Scientist: The target is UPF0122 protein STABA_v1c08540 from Entomoplasmatales: MSNINKNEEISSLYDYYKELLTEKQKEYFELYYFEDLTFQEIGEQLGISKNAVFDSINKTINNLKDFENKLHIKEKNDFIKQQIDNFKESKINIEVLIRNIEEEI

The starting antibody Fv, with heavy (HC) and light (LC) chains each numbered sequentially, is: VH: QITLKESGPTLVKPTQTLTLTCSFSGFPLTTSSVAVGWIRQPPGKALEWLALIFGDDYKTHTTSLKTRLTISKDTSKNQVVLTMTNMDPVDTATYYCARLTRLSPRSSKALDIWGQGTTVTVSS VL: ELVLTQPPSVSAAPGQKVTISCSGSSSDDKLNKVSWYQQLPGTAPKLLIYDDDQRPSGIPDRFSGSKSGTSATLGITGLQTGDEADYYCGTFDRNRVVWVFGGGTELTVL

Here is the predicted structure of the unmutated complex.
Amino acid sequence: MSNINKNEEISSLYDYYKELLTEKQKEYFELYYFEDLTFQEIGEQLGISKNAVFDSINKTINNLKDFENKLHIKEKNDFIKQQIDNFKESKINIEVLIRNIEEEI
Amino acid sequence: QITLKESGPTLVKPTQTLTLTCSFSGFPLTTSSVAVGWIRQPPGKALEWLALIFGDDYKTHTTSLKTRLTISKDTSKNQVVLTMTNMDPVDTATYYCARLTRLSPRSSKALDIWGQGTTVTVSS
Amino acid sequence: ELVLTQPPSVSAAPGQKVTISCSGSSSDDKLNKVSWYQQLPGTAPKLLIYDDDQRPSGIPDRFSGSKSGTSATLGITGLQTGDEADYYCGTFDRNRVVWVFGGGTELTVL
Repeated sequence: MSNINKNEEISSLYDYYKELLTEKQKEYFELYYFEDLTFQEIGEQLGISKNAVFDSINKTINNLKDFENKLHIKEKNDFIKQQIDNFKESKINIEVLIRNIEEEI
Repeated sequence: QITLKESGPTLVKPTQTLTLTCSFSGFPLTTSSVAVGWIRQPPGKALEWLALIFGDDYKTHTTSLKTRLTISKDTSKNQVVLTMTNMDPVDTATYYCARLTRLSPRSSKALDIWGQGTTVTVSS
Repeated sequence: ELVLTQPPSVSAAPGQKVTISCSGSSSDDKLNKVSWYQQLPGTAPKLLIYDDDQRPSGIPDRFSGSKSGTSATLGITGLQTGDEADYYCGTFDRNRVVWVFGGGTELTVL
């Protein structure tokens, strides 16, 4: 049951890009990632093979990575958050914060 | 086509002030996303970054020489000027200017175009 | 304060592969992206690799870059005598708004 690594990076990409996925892709992904069902359990619940579930979830992961590789929404937001955190921690001043954020948007 | 060219004296005496000019063309120096930097290289030694000036006039200098360096720009002439006070024979080097910019929309900045360099000798 | 460390020299025979390392003293995913510079004898440095692994137009594909953690690597395959030069890594520190060079690596092709 361990061929797909459930990491926070993929879950974060899903939150950004889920509206670009089909309803079936969303359903299978959420059952696996958020409901913690196995591929077998998802297949039994939906009347399909566990291999079909596995293939769908892998395709969804690849689509999410492709969306991020083209749109970079998560990367931009992560950077902006890091700059705000750096400012709150006094690692950068307000002038550097503004300069770095303006360059990203 | 983007070019940068250094100009200034090739010989200065100890204690004198060095003024070098970087004349550039083919790009604007108007925003915080683009800078011109000065780099020197003593004979047979490594590159040493000296200073940056960005299009919004933000400036930084290497810490060890900060009290001796002034960097400025003249946007009407497309020039960046470096001034270094109290010259010493150890400051003998080739001085380069280079452009600092992103080469793609989300890349880090790099020194993508360099001038040919100007050699400055500090000697009595 | 970020410091980039390079070996002082490397050597290899014509036709072989060589790698040059660049090790950083701190980690930052965007601010630690590295560029590489080639300085042929008697000439100004030239940008060779940017953004860890990207080649500007005109740079042959036998030059490659990679990065893992805080360590970047320049790879040169099919070594030619014309590759004999000094190689520098560099990075822009976005927090301090300064440039940082490595100490340089002299490549000898024997």

Colleague: All the structures and binding outcomes here come from computation, and none from measurement.

Scientist: What happens with HC tyrosine 58 to aspartate and HC arginine 106 to tyrosine?

Colleague: That mutant is expected to reduce affinity sharply. Originally, HC Tyr58 rests against the target's Glu95 and Arg99, while HC Arg106 touches target His72 and Lys76 and forms a salt bridge with Glu75. The mutant cannot be placed reliably, so its contacts are unknown. The starting design remains the incumbent, the best so far, on which each mutant is built.

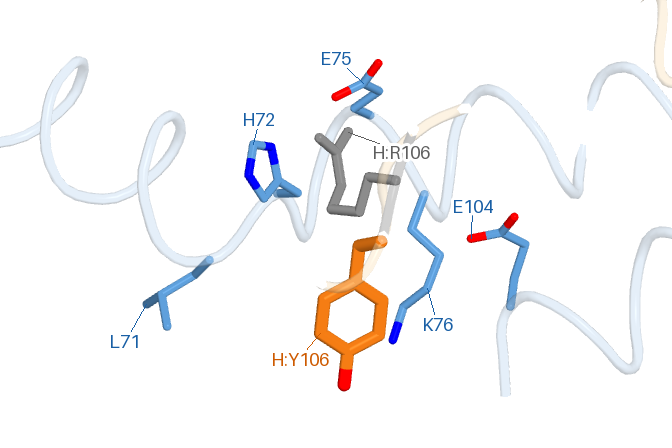
HC arginine 106 to tyrosine, with the old side chain gray, the new one orange, and target residues including His72, Glu75 and Lys76 blue. Throughout, dashed lines are the polar contacts of just the one model drawn; some don't hold up in repeat predictions, and the text doesn't count them.

Scientist: How about HC serine 32 to lysine with HC serine 107 to proline?

Colleague: The pair is expected to enhance affinity, making this the incumbent. HC Ser32 only grazes target Arg99, whereas lysine lies along it and pairs with Glu102. HC Ser107 has no stable partner, but proline nestles against target Glu75, Phe79 and Glu104 and may stiffen its loop. Either substitution could account for the gain.

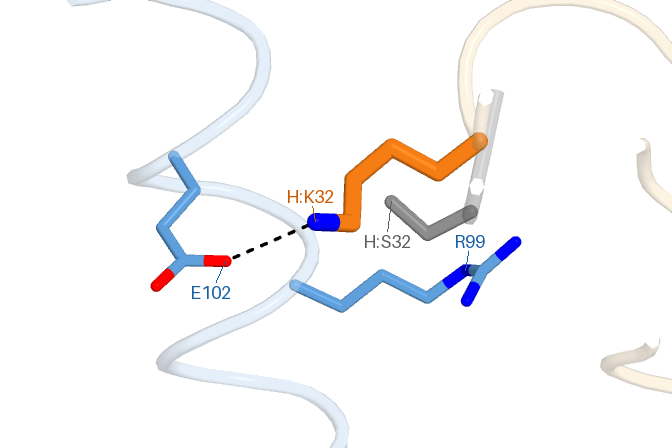
HC serine 32 to lysine, beside target Arg99 and Glu102.

Scientist: And HC aspartate 56 to threonine with HC arginine 102 to glycine?

Colleague: These are expected to reduce affinity. HC Asp56 loses its salt bridge to target Arg99, and HC Arg102 its bridges to target Glu103 and Glu104, with neither replacement making lasting contact. HC Lys32 also lets go of target Glu102.

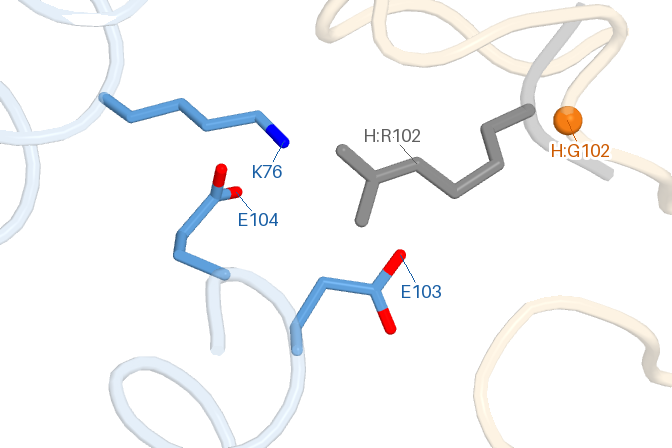
HC arginine 102 to glycine, near target Lys76, Glu103 and Glu104.

Scientist: What of HC lysine 32 to arginine, HC proline 107 to tyrosine and LC asparagine 95 to tyrosine?

Colleague: A large reduction in affinity is expected. The substitutions replace the lysine and proline just described, plus an asparagine that hydrogen bonds to target Asn86. All three newcomers are bulkier, so crowding is possible, but there is no dependable structure to confirm it.

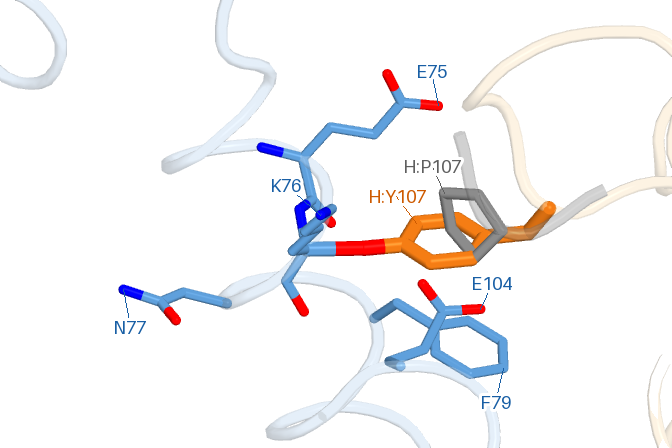
HC proline 107 to tyrosine, near target Glu75, Phe79 and Glu104.

Scientist: Take HC proline 105 to asparagine with LC arginine 94 to alanine.

Colleague: This mutant is expected to enhance affinity and becomes the incumbent. HC position 105 trades contact with target His72 for a hydrogen bond to the backbone of Leu71. LC Ala94 gives up arginine's salt bridges to target Glu103 and Glu104 but keeps the Phe79 contact and a backbone hydrogen bond to Asn100. Those bridges may be dispensable because HC Arg102 engages both glutamates.

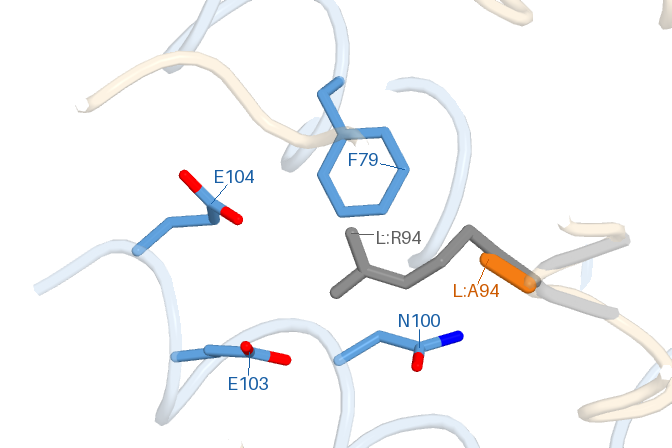
LC arginine 94 to alanine, with target Phe79, Asn100, Glu103 and Glu104.

Scientist: What about HC asparagine 105 to histidine and LC alanine 94 to lysine?

Colleague: Together they are expected to reduce affinity. Histidine loses the bond to target Leu71 and only brushes Lys76 and Glu104. Lysine merely repeats alanine's contacts, bringing a charge with no evident partner.

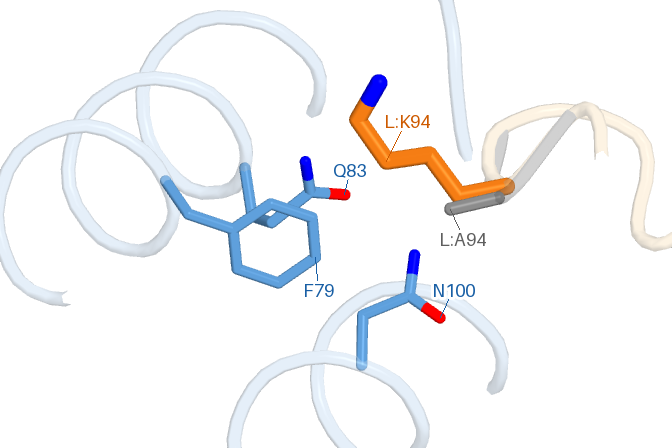
LC alanine 94 to lysine, near target Phe79, Gln83 and Asn100.

Scientist: And HC arginine 102 to threonine with HC arginine 106 to lysine?

Colleague: They are expected to reduce affinity greatly. Threonine cannot form the salt bridges to target Glu103 and Glu104. Lysine still lies against target His72 and Glu75 but no longer bridges to the latter, suggesting that positive charge alone does not replace arginine's reach and shape.

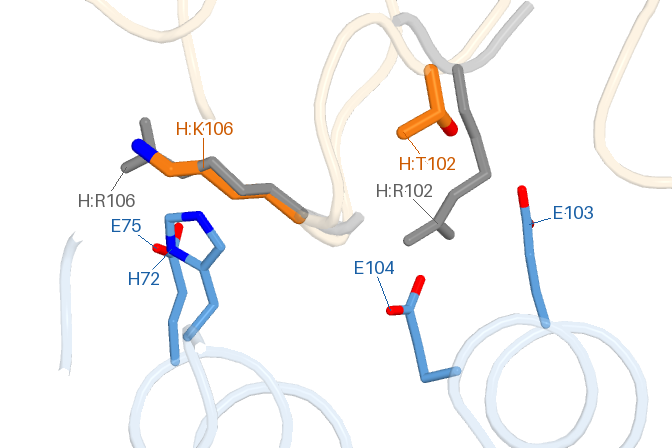
HC arginine 106 to lysine and arginine 102 to threonine, with target His72, Glu75, Glu103 and Glu104.

Scientist: How does HC arginine 102 to alanine fare with LC lysine 33 to isoleucine?

Colleague: Predicted affinity is about unchanged, so the incumbent stays. Alanine drops the bridges to target Glu103 and Glu104, and isoleucine drops one to Glu75. HC Ser33 gains a hydrogen bond to target Glu103, but the contacts do not really explain this tolerance.

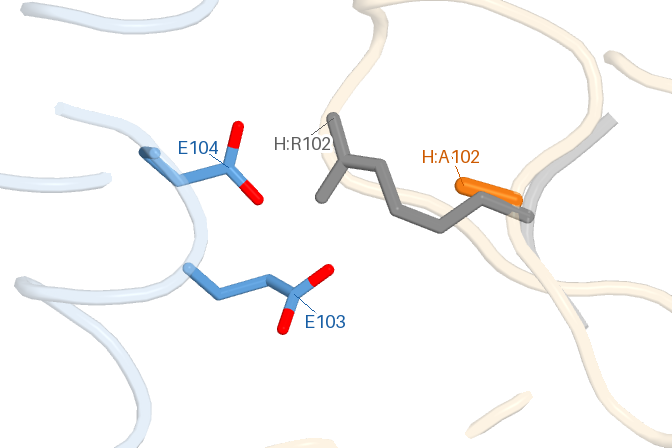
HC arginine 102 to alanine, beside target Glu103 and Glu104.

Scientist: Consider HC tyrosine 58 to alanine, LC alanine 94 to tyrosine and LC asparagine 95 to phenylalanine.

Colleague: These are expected to leave affinity much the same, and are not kept. HC Ala58 loses most of the packing against target Glu95 and Arg99. LC Tyr94 adds packing against target Asn100, while LC Phe95 swaps hydrogen bonds to target Gln83 and Asn86 for close contact with Asn86 and Lys91. Gains and losses may cancel.

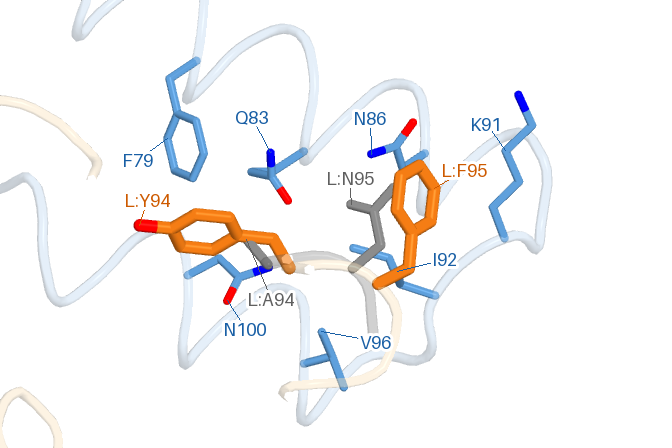
LC asparagine 95 to phenylalanine and alanine 94 to tyrosine, with target Phe79, Asn86, Lys91, Ile92 and Asn100.

Scientist: What about HC lysine 32 to isoleucine plus HC asparagine 105 to phenylalanine?

Colleague: Reduced affinity is expected. Isoleucine touches target Arg99, Glu102 and Glu103 but forfeits the Glu102 salt bridge. Phenylalanine leans on target His72 instead of bonding to Leu71. Nonpolar contact seems a poor trade for these polar interactions together.

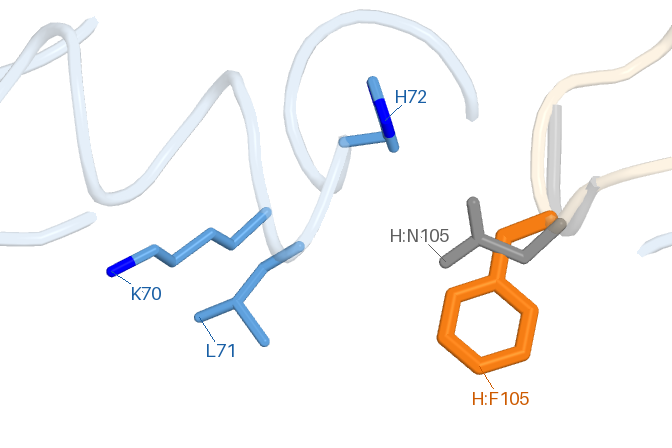
HC asparagine 105 to phenylalanine, near target Lys70, Leu71 and His72.

Scientist: And HC tyrosine 58 to leucine with HC arginine 102 to glycine?

Colleague: This is expected to reduce affinity. Leucine keeps contact with target Arg99 but not Glu95, and glycine abandons Glu103 and Glu104. Since other mutants tolerate alanine at either position, glycine may add a cost by loosening the loop.

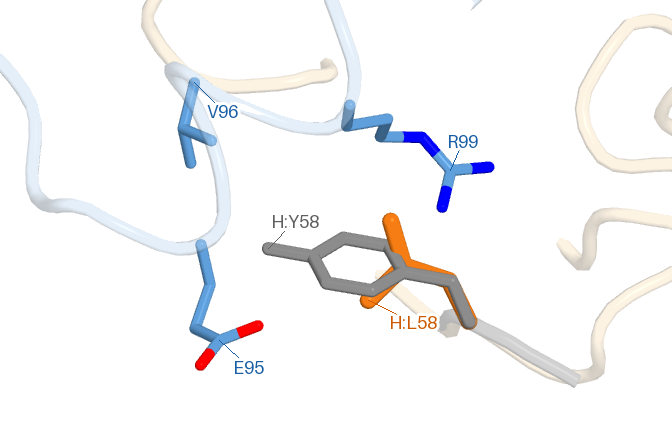
HC tyrosine 58 to leucine, beside target Glu95, Val96 and Arg99.

Scientist: How about HC lysine 32 to valine with LC lysine 33 to asparagine?

Colleague: Affinity is expected to hold roughly steady, and the incumbent stands. Valine exchanges the bridge to target Glu102 for contact with Glu103. Asparagine turns the bridge to target Glu75 into a hydrogen bond. Neither lysine appears essential.

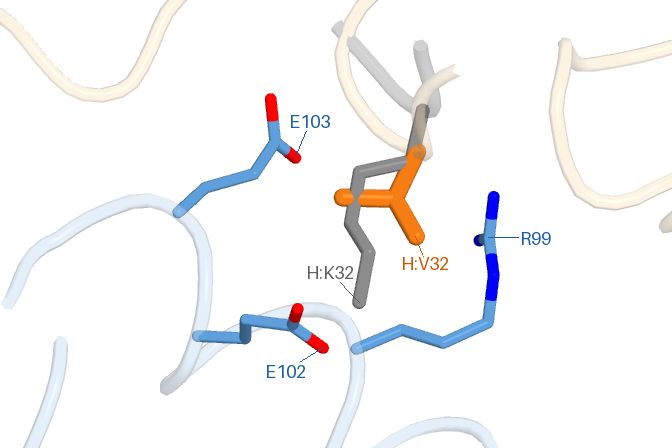
HC lysine 32 to valine, near target Arg99, Glu102 and Glu103.

Scientist: What comes of HC arginine 106 to leucine and LC alanine 94 to lysine?

Colleague: The combination is expected to reduce affinity. Leucine still touches target His72 and Glu75 but cannot form the salt bridge, and HC Pro107 slips off target Glu75. Lysine again adds no contact over alanine.

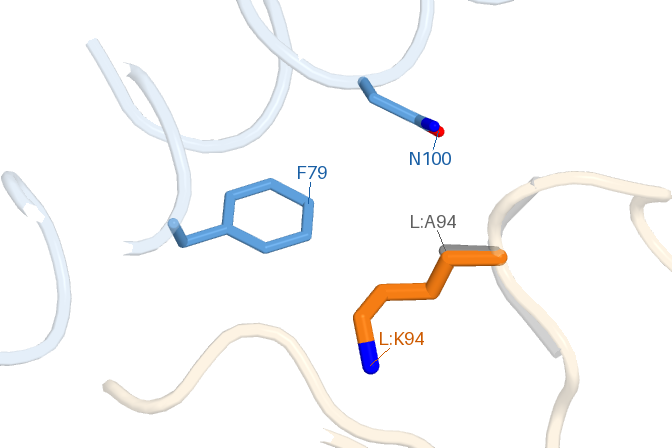
LC alanine 94 to lysine, beside target Phe79 and Asn100.

Scientist: And HC asparagine 105 to aspartate, LC lysine 33 to alanine and LC alanine 94 to phenylalanine?

Colleague: These are expected to enhance affinity, and all three enter the incumbent. HC Asp105 replaces the bond to target Leu71 with a salt bridge to Lys76, a positive residue close to the likewise positive HC Arg102. LC Phe94 keeps alanine's contacts and adds packing against target Asn100. The gains plausibly outweigh the lost bridge from LC Lys33 to target Glu75.

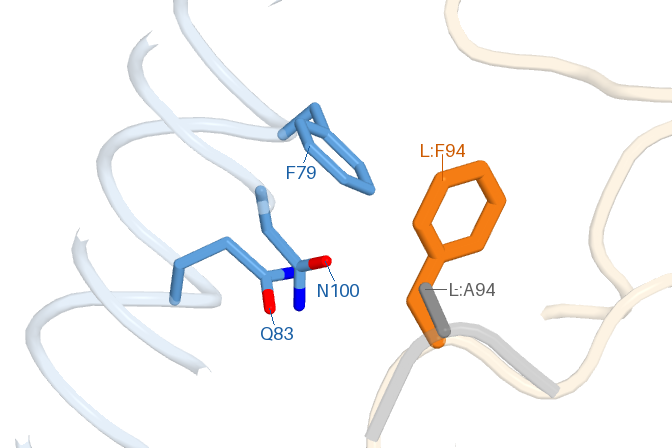
LC alanine 94 to phenylalanine, with target Phe79, Gln83 and Asn100.

Scientist: What about HC alanine 35 to glycine with HC aspartate 105 to asparagine?

Colleague: Little change in affinity is expected, so the incumbent remains. HC position 35 makes no regular contact either way, and HC Asn105 returns from target Lys76 to the Leu71 backbone. The two interactions look comparable, hinting that the preceding gain owes more to the LC substitutions.

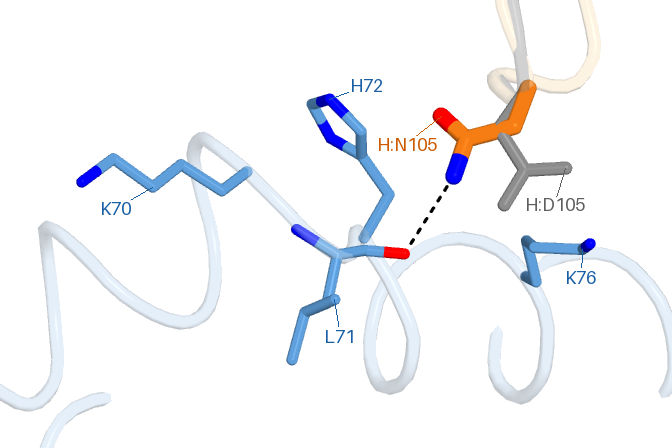
HC aspartate 105 to asparagine, near target Leu71 and Lys76.

Scientist: Take HC phenylalanine 54 to lysine and LC phenylalanine 94 to serine.

Colleague: They are expected to reduce affinity. Where HC Phe54 skims target Arg99, lysine gains a bridge to Glu103 but brings its positive charge near that arginine. Serine loses the ring's packing against target Asn100. Repulsion, lost packing or both could be responsible.

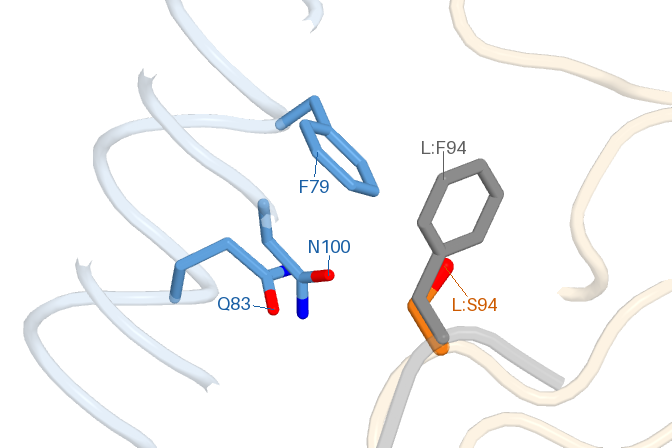
LC phenylalanine 94 to serine, with target Phe79, Gln83 and Asn100.

Scientist: How about HC aspartate 105 to glutamate, HC proline 107 to lysine and LC valine 97 to glutamine?

Colleague: Here a reduction in affinity is expected. Glutamate keeps the bridge to target Lys76, lysine adds bridges to Glu103 and Glu104, and glutamine trades contact with Arg99 for a hydrogen bond to Asn100. However, HC positions 106 and 107 both stop packing against target Glu75. Proline's shape may matter more than extra charge pairs.

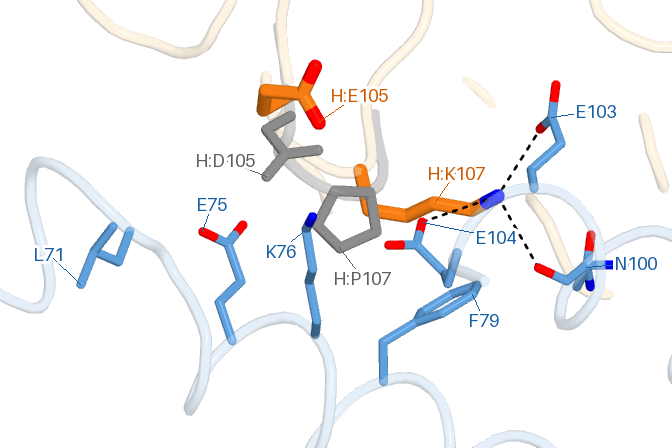
HC proline 107 to lysine and aspartate 105 to glutamate, with target Glu75, Lys76, Phe79, Glu103 and Glu104.

Scientist: And HC lysine 32 to glutamate with HC proline 107 to histidine?

Colleague: That mutant is expected to reduce affinity severely. Glutamate turns the attraction to target Glu102 into a likely repulsion. Histidine retains proline's partners, but neighbouring HC Arg106 loses its packing against target Glu75, so both substitutions may contribute.

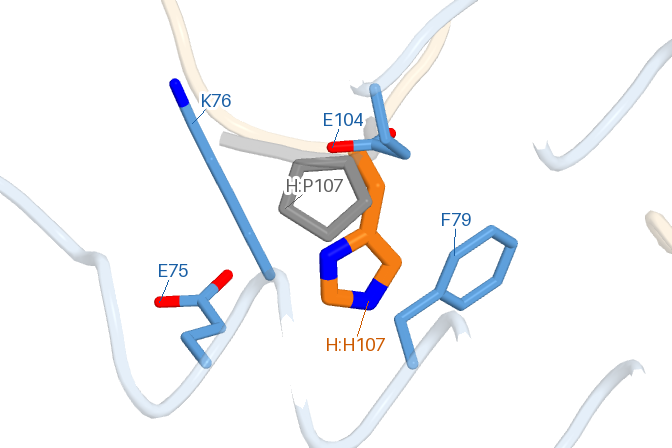
HC proline 107 to histidine, near target Glu75, Lys76, Phe79 and Glu104.

Scientist: Which design is best overall?

Colleague: The incumbent carrying HC Lys32, Asp105 and Pro107 with LC Ala33 and Phe94, which together are expected to enhance affinity greatly over the start: VH: QITLKESGPTLVKPTQTLTLTCSFSGFPLTTKSVAVGWIRQPPGKALEWLALIFGDDYKTHTTSLKTRLTISKDTSKNQVVLTMTNMDPVDTATYYCARLTRLSDRPSKALDIWGQGTTVTVSS VL: ELVLTQPPSVSAAPGQKVTISCSGSSSDDKLNAVSWYQQLPGTAPKLLIYDDDQRPSGIPDRFSGSKSGTSATLGITGLQTGDEADYYCGTFDFNRVVWVFGGGTELTVL

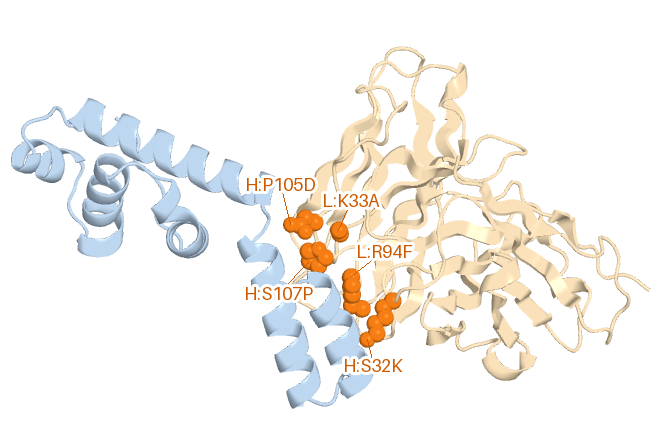
The final complex, with the target pale blue, the binder pale orange and side chains that differ from the start as orange spheres.

Scientist: So what does this target want from a binder?

Colleague: The predictions favor matched charges along its helices. HC Arg106 meets target Glu75, HC Lys32 meets target Glu102, and HC Arg102 and Lys109 cover the target's Glu103 and Glu104 patch, although some mutants tolerate HC Val32 or Ala102. Target Arg99 takes an acid and a ring, HC Asp56 and Tyr58, and HC position 105 suits a short polar residue, aspartate or asparagine. Around target Phe79, they favor snug nonpolar packing from HC Pro107 and LC Phe94, with LC Asn95 and Val97 extending the interface.

They disfavor mutants that replace HC Arg106 or Pro107, put glycine at HC 102, put lysine or serine at LC 94, or set like charges beside target Arg99 or Glu102. Because the substitutions come in groups, each of these preferences is an inference.